# Fitting a helical minibinder to a DUF6998 protein

How do you cover a patch of hydrophobic side chains when charged ones sit all around it? Burying nonpolar surface is generally favorable, but pulling water away from a charge has a price unless a partner takes its place. That is the problem on this largely helical face of our target, a DUF6998 domain-containing protein from Pseudomonadota. Every structure and binding change here is a computational prediction, not an experimental observation.

Here is the target: MALSQVQIIQSLAEALSWFEKELNWGVPQAELRHLSGRIGELYAAMITRGQMALAVNQHGYDVVSADGERISVKTITTSSHVSFNLETFDQVDRVIILRLVVEENEVSIEELLDCKSADARTE

And here is our starting binder, 90 residues long: MSEEEEEEEEEEAMRLALKYHIKLVDILFDLLYGVQNPGEVSEEEFERLAREARELARKNIKLVPEYEEVAEDVEKQIREMEEEFRRRKQ

Co-folded model of the target and the binder:
Amino acid sequence: MALSQVQIIQSLAEALSWFEKELNWGVPQAELRHLSGRIGELYAAMITRGQMALAVNQHGYDVVSADGERISVKTITTSSHVSFNLETFDQVDRVIILRLVVEENEVSIEELLDCKSADARTE
Amino acid sequence: MSEEEEEEEEEEAMRLALKYHIKLVDILFDLLYGVQNPGEVSEEEFERLAREARELARKNIKLVPEYEEVAEDVEKQIREMEEEFRRRKQ
Repeated sequence: MALSQVQIIQSLAEALSWFEKELNWGVPQAELRHLSGRIGELYAAMITRGQMALAVNQHGYDVVSADGERISVKTITTSSHVSFNLETFDQVDRVIILRLVVEENEVSIEELLDCKSADARTE
Repeated sequence: MSEEEEEEEEEEAMRLALKYHIKLVDILFDLLYGVQNPGEVSEEEFERLAREARELARKNIKLVPEYEEVAEDVEKQIREMEEEFRRRKQ
């Protein structure tokens, strides 16, 4: 699905608003992993002027930047670690790691890492 | 100004536009709440919320000119809610 940059902003804002509503309803953050993953992918697409990868992606990346970079996006909330699939990681050009920061039931996004995939392996 | 500096400024504009649109979405929900629950939101508060939503949309057009098409849709939604709010107050 190809979205304009404005449509990405719309989708991202709606997803974040919904994430906040779920938290206000008492849903644990751990049960919102699918939504937080979607938020992270939209955010990465926004900041790289890119697009979400097409359906059924077995290549290890989630977003393609405007420059054609294949990006693996990892979004965490309370976890302190991130894992990658080594069998598909060589198909990834860039890694973006985001944290959804929750304060007073408001959600914001923190960019923890944005680097070439080769540099991510050495961490 | 270098290309890298221009890209960073555009990224920051996009981040700020996102922040404003999130607030705008929250306001649209508050307006809808007032329409669906007569008496829970005063006319003065409804008008204040509508003004704030319009201002956020205008700010976003300045940050991301393509936002204008979104702003037109937002304006239509606000007008529809204003009409319904007045109808239910009568």

The binder's first helix supplies most of the interface. Its M14, L18, H21 and I22 cover a patch formed by target residues including I9, L12, A13, L16, Y43 and M46. Alongside, binder E10 and R15 form salt bridges with target R49 and E111, and the third helix reaches target V6. Each variant is made from the running best, initially this design.

## 1. E11R

We begin on the first helix, where binder E11 only grazes target I47, and substitute arginine. The modeled complex suggests that E11R tightens binding, so it becomes the running best. The arginine now rests against I47. Its longer chain probably gives that hydrophobic residue some cover while leaving the charged tip free.

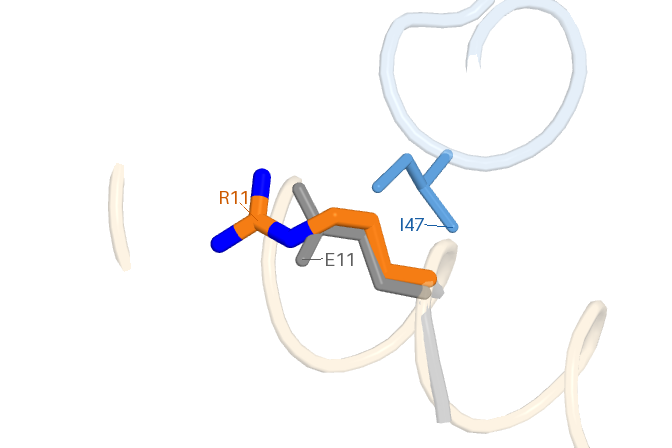
E11R beside target I47, with the old side chain in gray, the new one in orange and target residues in blue. Only one of the repeated predictions is pictured each time, with dashes for its possible hydrogen bonds; the text counts only contacts that most of the models share.

## 2. H21L

Binder H21 lies against target I9 and A13, both nonpolar, and here it becomes leucine. The predicted direction for binding is downward, and we keep histidine. The model cannot place this variant reliably, so we have no new contacts to read. Perhaps the flat ring or its polar nitrogens supply something leucine lacks.

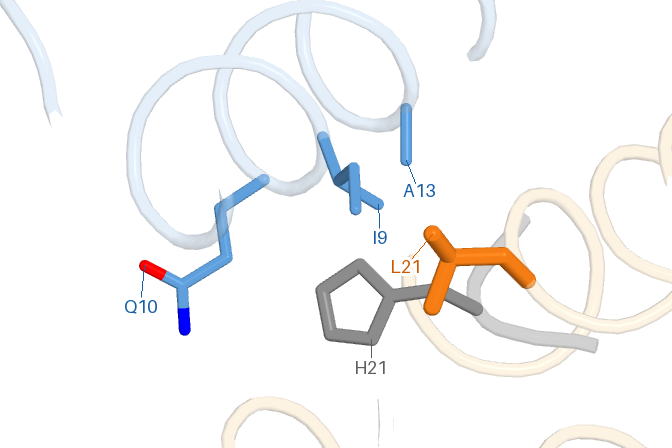
H21L with target I9, Q10 and A13.

## 3. V25Y

One turn along, binder V25 just brushes target A13, E14 and S17. If the binder takes on V25Y, its engagement will likely be about the same, so valine stays. The tyrosine does reach across E14 and S17, but covering polar residues may cost as much in lost hydration as it earns in packing.

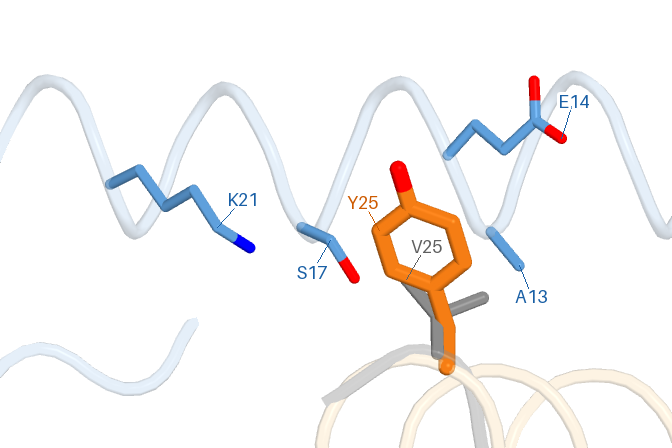
V25Y with target A13, E14, S17 and K21.

## 4. E10D

Binder E10 forms a salt bridge with target R49, and aspartate shortens it by one methylene. We'd expect binding on par with the running best's, and E10 remains. The bridge survives, which suggests that either acid can serve. Elsewhere, binder R11 pairs with target D114 but also approaches the positive target R94.

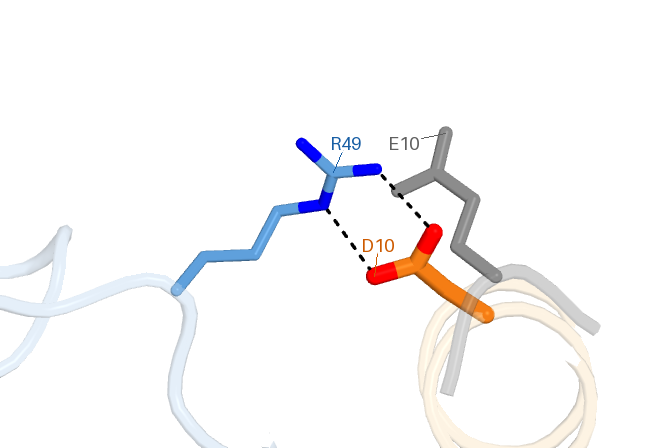
E10D with target R49.

## 5. F29Y

Binder F29 leans on target K21, and tyrosine adds a hydroxyl to its ring. The variant's predicted grip is no tighter or looser than before, so we leave the mutation behind. Tyrosine meets the same lysine, and the hydroxyl apparently finds nothing useful to do.

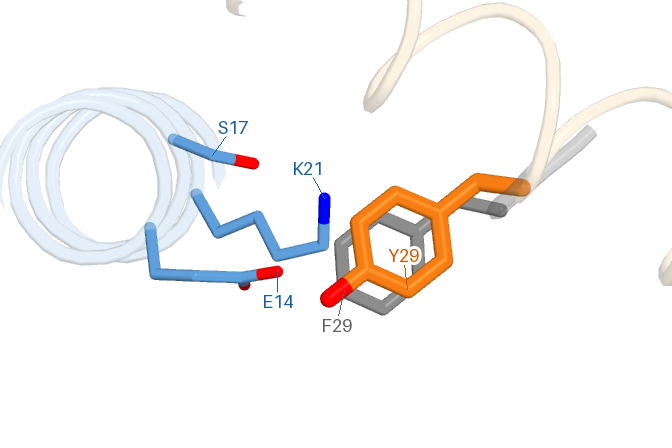
F29Y with target E14, S17 and K21.

## 6. M14A

Binder M14 spreads over target Q5, I9 and M46. What if we cut it back to a methyl group? Per the model, binding after M14A moves upward, and the running best is now E11R/M14A.

Alanine keeps only the contact with target M46, so touching more residues is not automatically better. Methionine may crowd the helices here, or its flexible chain may be costly to hold still. Alanine also favors helix formation.

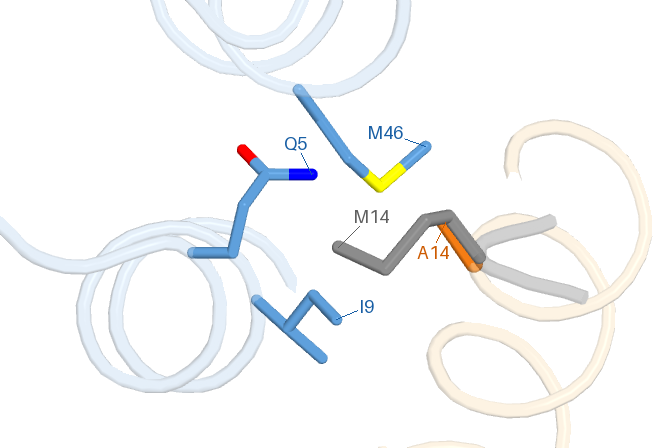
M14A with target Q5, I9 and M46.

## 7. A14I

Now we replace that alanine, seated on target M46, with isoleucine. The modeled complex suggests that this loosens binding, and alanine stays. Isoleucine still meets M46, and binder H21 picks up target I9. A plausible explanation is that a bulkier side chain, branched right beside the backbone, fits this space poorly.

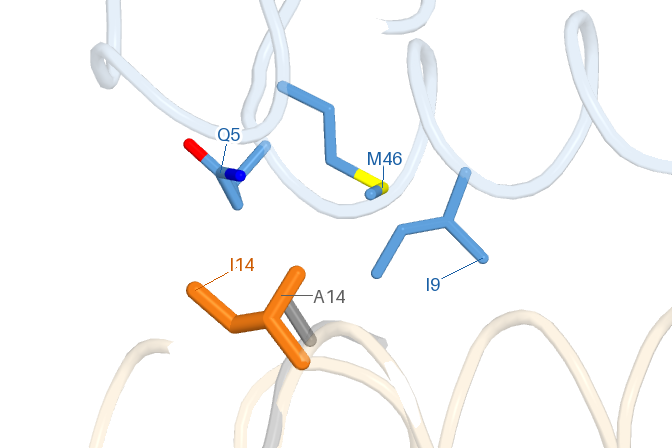
A14I with target Q5, I9 and M46.

## 8. H21K

In the running best, binder H21 sits against target Q10 and A13. With lysine there, the prediction points steeply downward, and we keep histidine. No dependable bound arrangement emerges. Since leucine also loses ground, charge alone is an unlikely explanation, and the ring itself may matter.

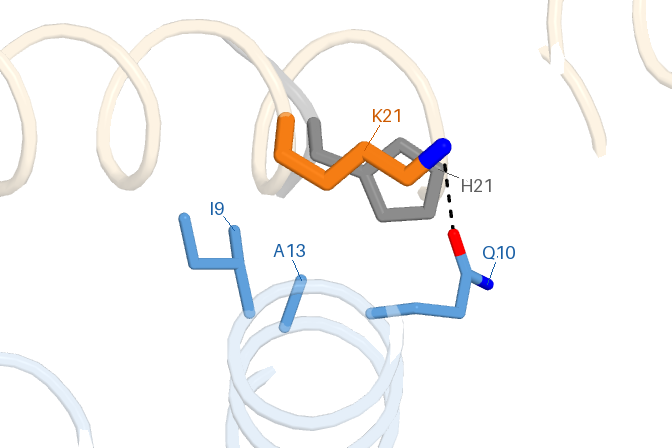
H21K with target I9, Q10 and A13.

## 9. D26E

Binder D26 hydrogen-bonds to target S17 but sits near another acid, target E20. If we lengthen it to glutamate, engagement will likely be preserved, and the running best stands.

The glutamate has no lasting partner. Binder L18 and I22 lose target L16, binder H21 trades target A13 for I9, and binder R11 nears target R94. Losing the hydrogen bond may be offset by escaping the repulsion from E20.

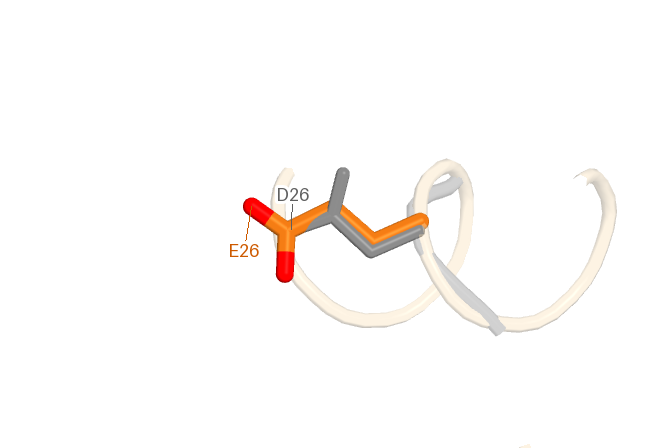
D26E, with the old binder laid onto the new pose and no target residue close enough to draw.

## 10. H21I

We return to binder H21, against target Q10 and A13, with isoleucine. We'd expect binding far weaker than the running best's, so histidine stays. Again the binder's placement is too uncertain to interpret. Neither aliphatic side chains nor a flexible cation replace histidine, which hints at a need for its particular shape and polarity.

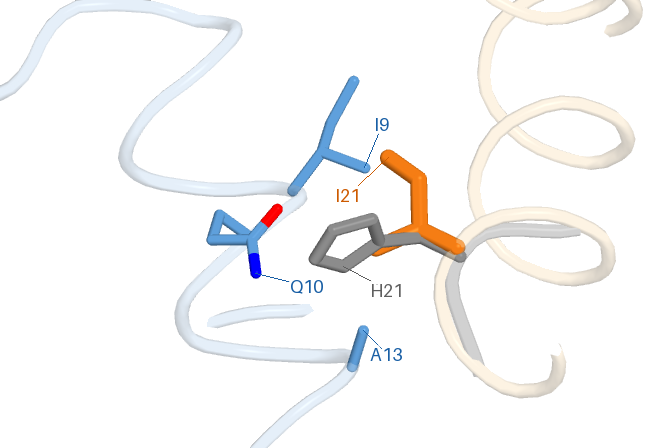
H21I with target I9, Q10 and A13.

## 11. D26R

This mutation reverses the charge of binder D26, which bonds to target S17 and lies near target E20. The variant's modeled grip is looser than before, and we keep aspartate.

Yet arginine forms salt bridges with target E20 and E106, and packs against the latter. These contacts don't explain the loss. Possibly the new ion pairs fail to repay the cost of dehydrating and ordering a long side chain.

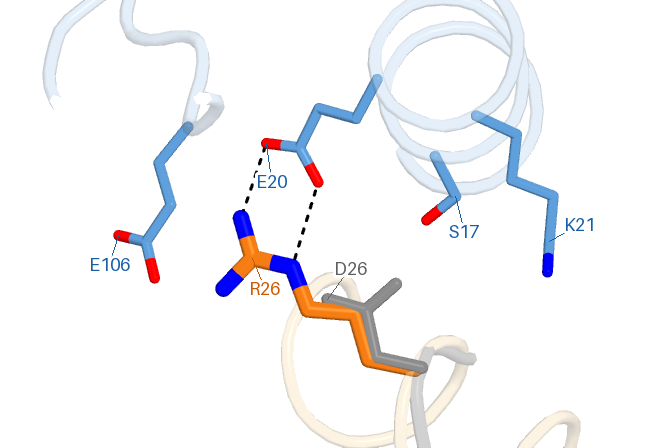
D26R with target S17, E20, K21 and E106.

## 12. V70Q

Over on the third helix, binder V70 touches target V6 and Q10, and we make it glutamine. Per the model, binding moves downward, so valine remains. Glutamine has the same neighbors, which points to chemistry as the likely cause: a polar amide is a poorer companion for the target's valine.

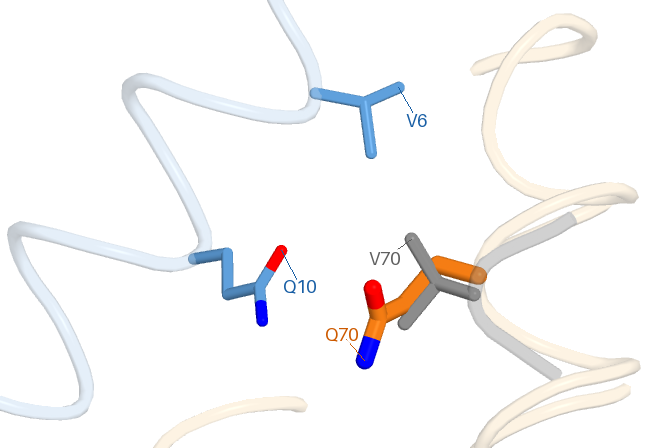
V70Q with target V6 and Q10.

## 13. E66Q

Binder E66 also rests on target V6, and glutamine removes its charge at nearly the same size. The modeled complex suggests essentially no change in binding, and E66 stays. Glutamine only skims V6, so neither the charge nor that close contact seems essential.

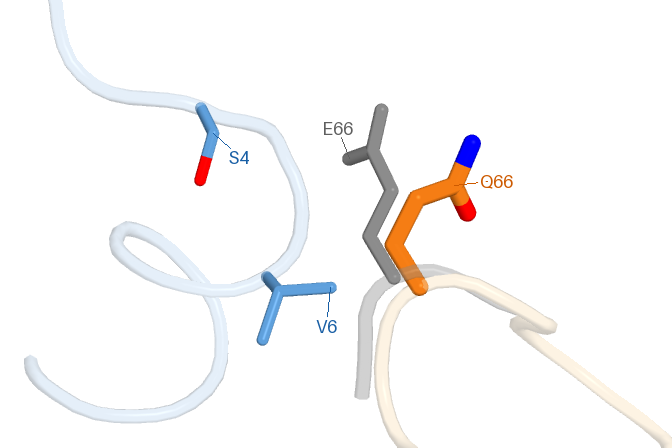
E66Q with target S4 and V6.

## 14. E66Y

Now the same glutamate, beside target V6, becomes tyrosine. The computed direction is sharply downward, and we discard the mutation. The ring contacts target Q5, V6 and I9, and that broader coverage does not account for the result. Given that glutamine is tolerated, we might suspect that the ring's bulk interferes with how the helices seat.

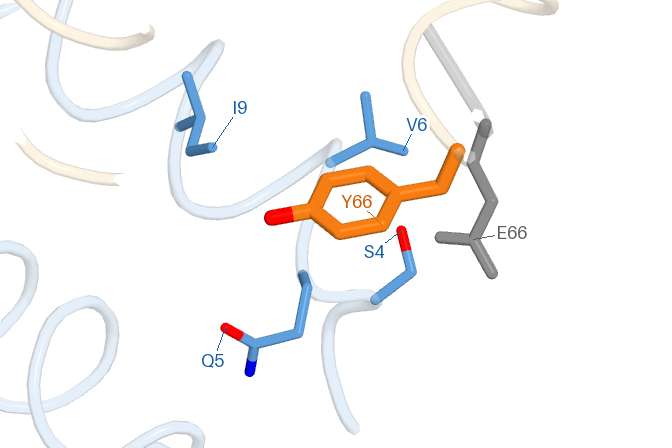
E66Y with target S4, Q5, V6 and I9.

## 15. A14R

Back on the first helix, binder A14 sits on target M46. If the binder takes on arginine here, engagement will likely be severely impaired, so we retain alanine.

The arginine presses against target R49, positive beside positive, and the binder shifts. Binder R11 leaves target I47 for salt bridges with target E111 and D114. Binder L18 loses target M46 and binder H21 loses target Q10, while binder Y67 finds target I9. Repulsion probably compounds the size problem suggested by methionine and isoleucine.

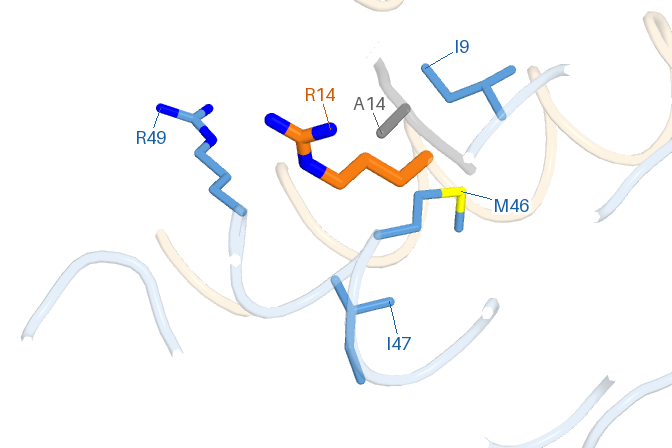
A14R with target I9, M46, I47 and R49.

## 16. F29N

Here binder F29, lying on target K21, gives way to a small, polar asparagine. We'd expect binding stronger than the running best's, and we carry F29N forward.

Asparagine makes no persistent target contact. Elsewhere, binder R11 pairs with target D114 while nearing target R94, and binder H21 exchanges target A13 for I9. Binder R15 loses its hydrogen bond to target Y43, and binder L18 loses target L16. These mixed changes offer no clear explanation, although this polar edge may suit a well-hydrated residue better than either aromatic ring.

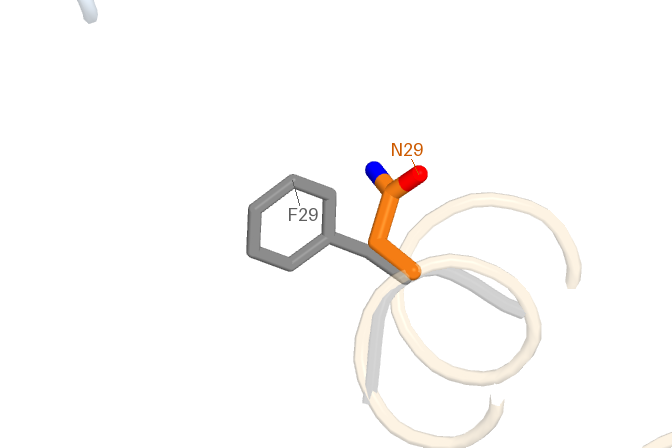
F29N, with the old binder laid onto the new pose and no target residue near enough to show.

## 17. L18F

Binder L18 sits amid target L12, A13, Y43 and M46, and we enlarge it to phenylalanine. The predicted grip is about as tight as before, so leucine stays. The ring gains target L16 and gives up Y43, keeping the others. It looks like an even exchange of hydrophobic contacts.

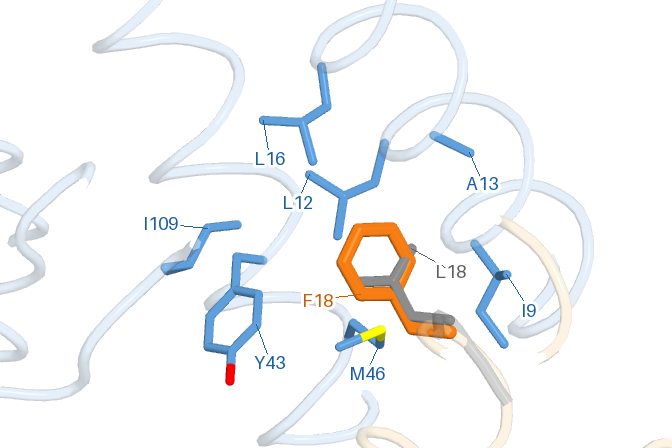
L18F with target I9, L12, A13, L16, Y43, M46 and I109.

## 18. V25Y

Binder V25 now has no stable contact with the target, and we try tyrosine again, this time with M14A and F29N in place. Per the model, binding moves downward, and we keep valine.

Tyrosine again covers target E14 and S17. Binder H21 and I22 regain target A13 and L16, respectively, but binder D26 approaches the like-charged target E20, and binder R11 loses its bridge to target D114. Those electrostatic changes may outweigh the packing. Notice that a mutation predicted to be neutral in one background can be costly in another.

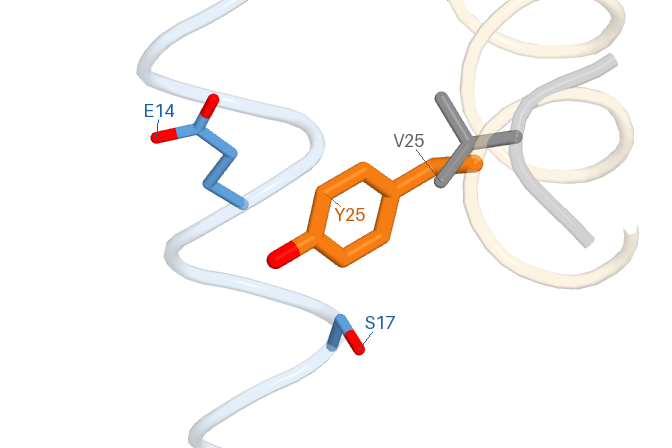
V25Y with target E14 and S17.

## What this target wants

The best design overall is E11R/M14A/F29N, with a confidently modeled interface and far better predicted binding than the start.

Here is its sequence: MSEEEEEEEEREAARLALKYHIKLVDILNDLLYGVQNPGEVSEEEFERLAREARELARKNIKLVPEYEEVAEDVEKQIREMEEEFRRRKQ

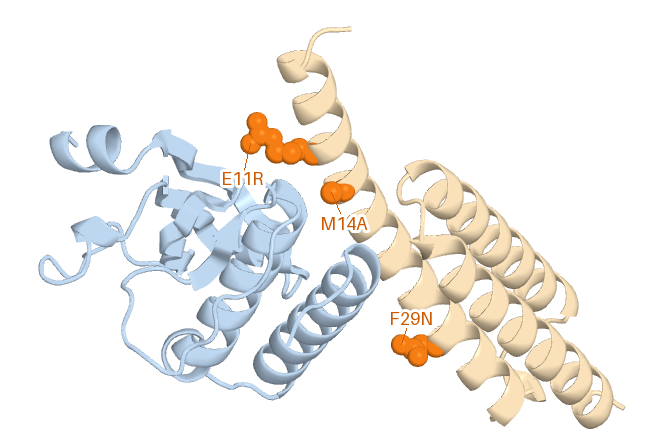
The whole final complex, with the target in pale blue, the binder in pale orange and the side chains that differ from the start as orange spheres.

The predictions favor a first helix with a small alanine at binder position 14, leucine or phenylalanine at 18 on the hydrophobic patch, and histidine at 21. Around that core, they favor arginine at 11 against target I47 and asparagine over an aromatic ring at 29, and they accept either acid at 10 opposite target R49. Binder R15 pairs with target E111 and binder I22 rests on target A13, though neither is varied here. On the third helix, the predictions prefer valine to glutamine at 70 and accept glutamate or glutamine at 66.

They argue against larger side chains at binder position 14, especially a positive one, and against leucine, isoleucine or lysine at 21. They also disfavor arginine at 26, tyrosine at 66 and, in the best design, tyrosine at 25, even though each of those adds contacts with the target.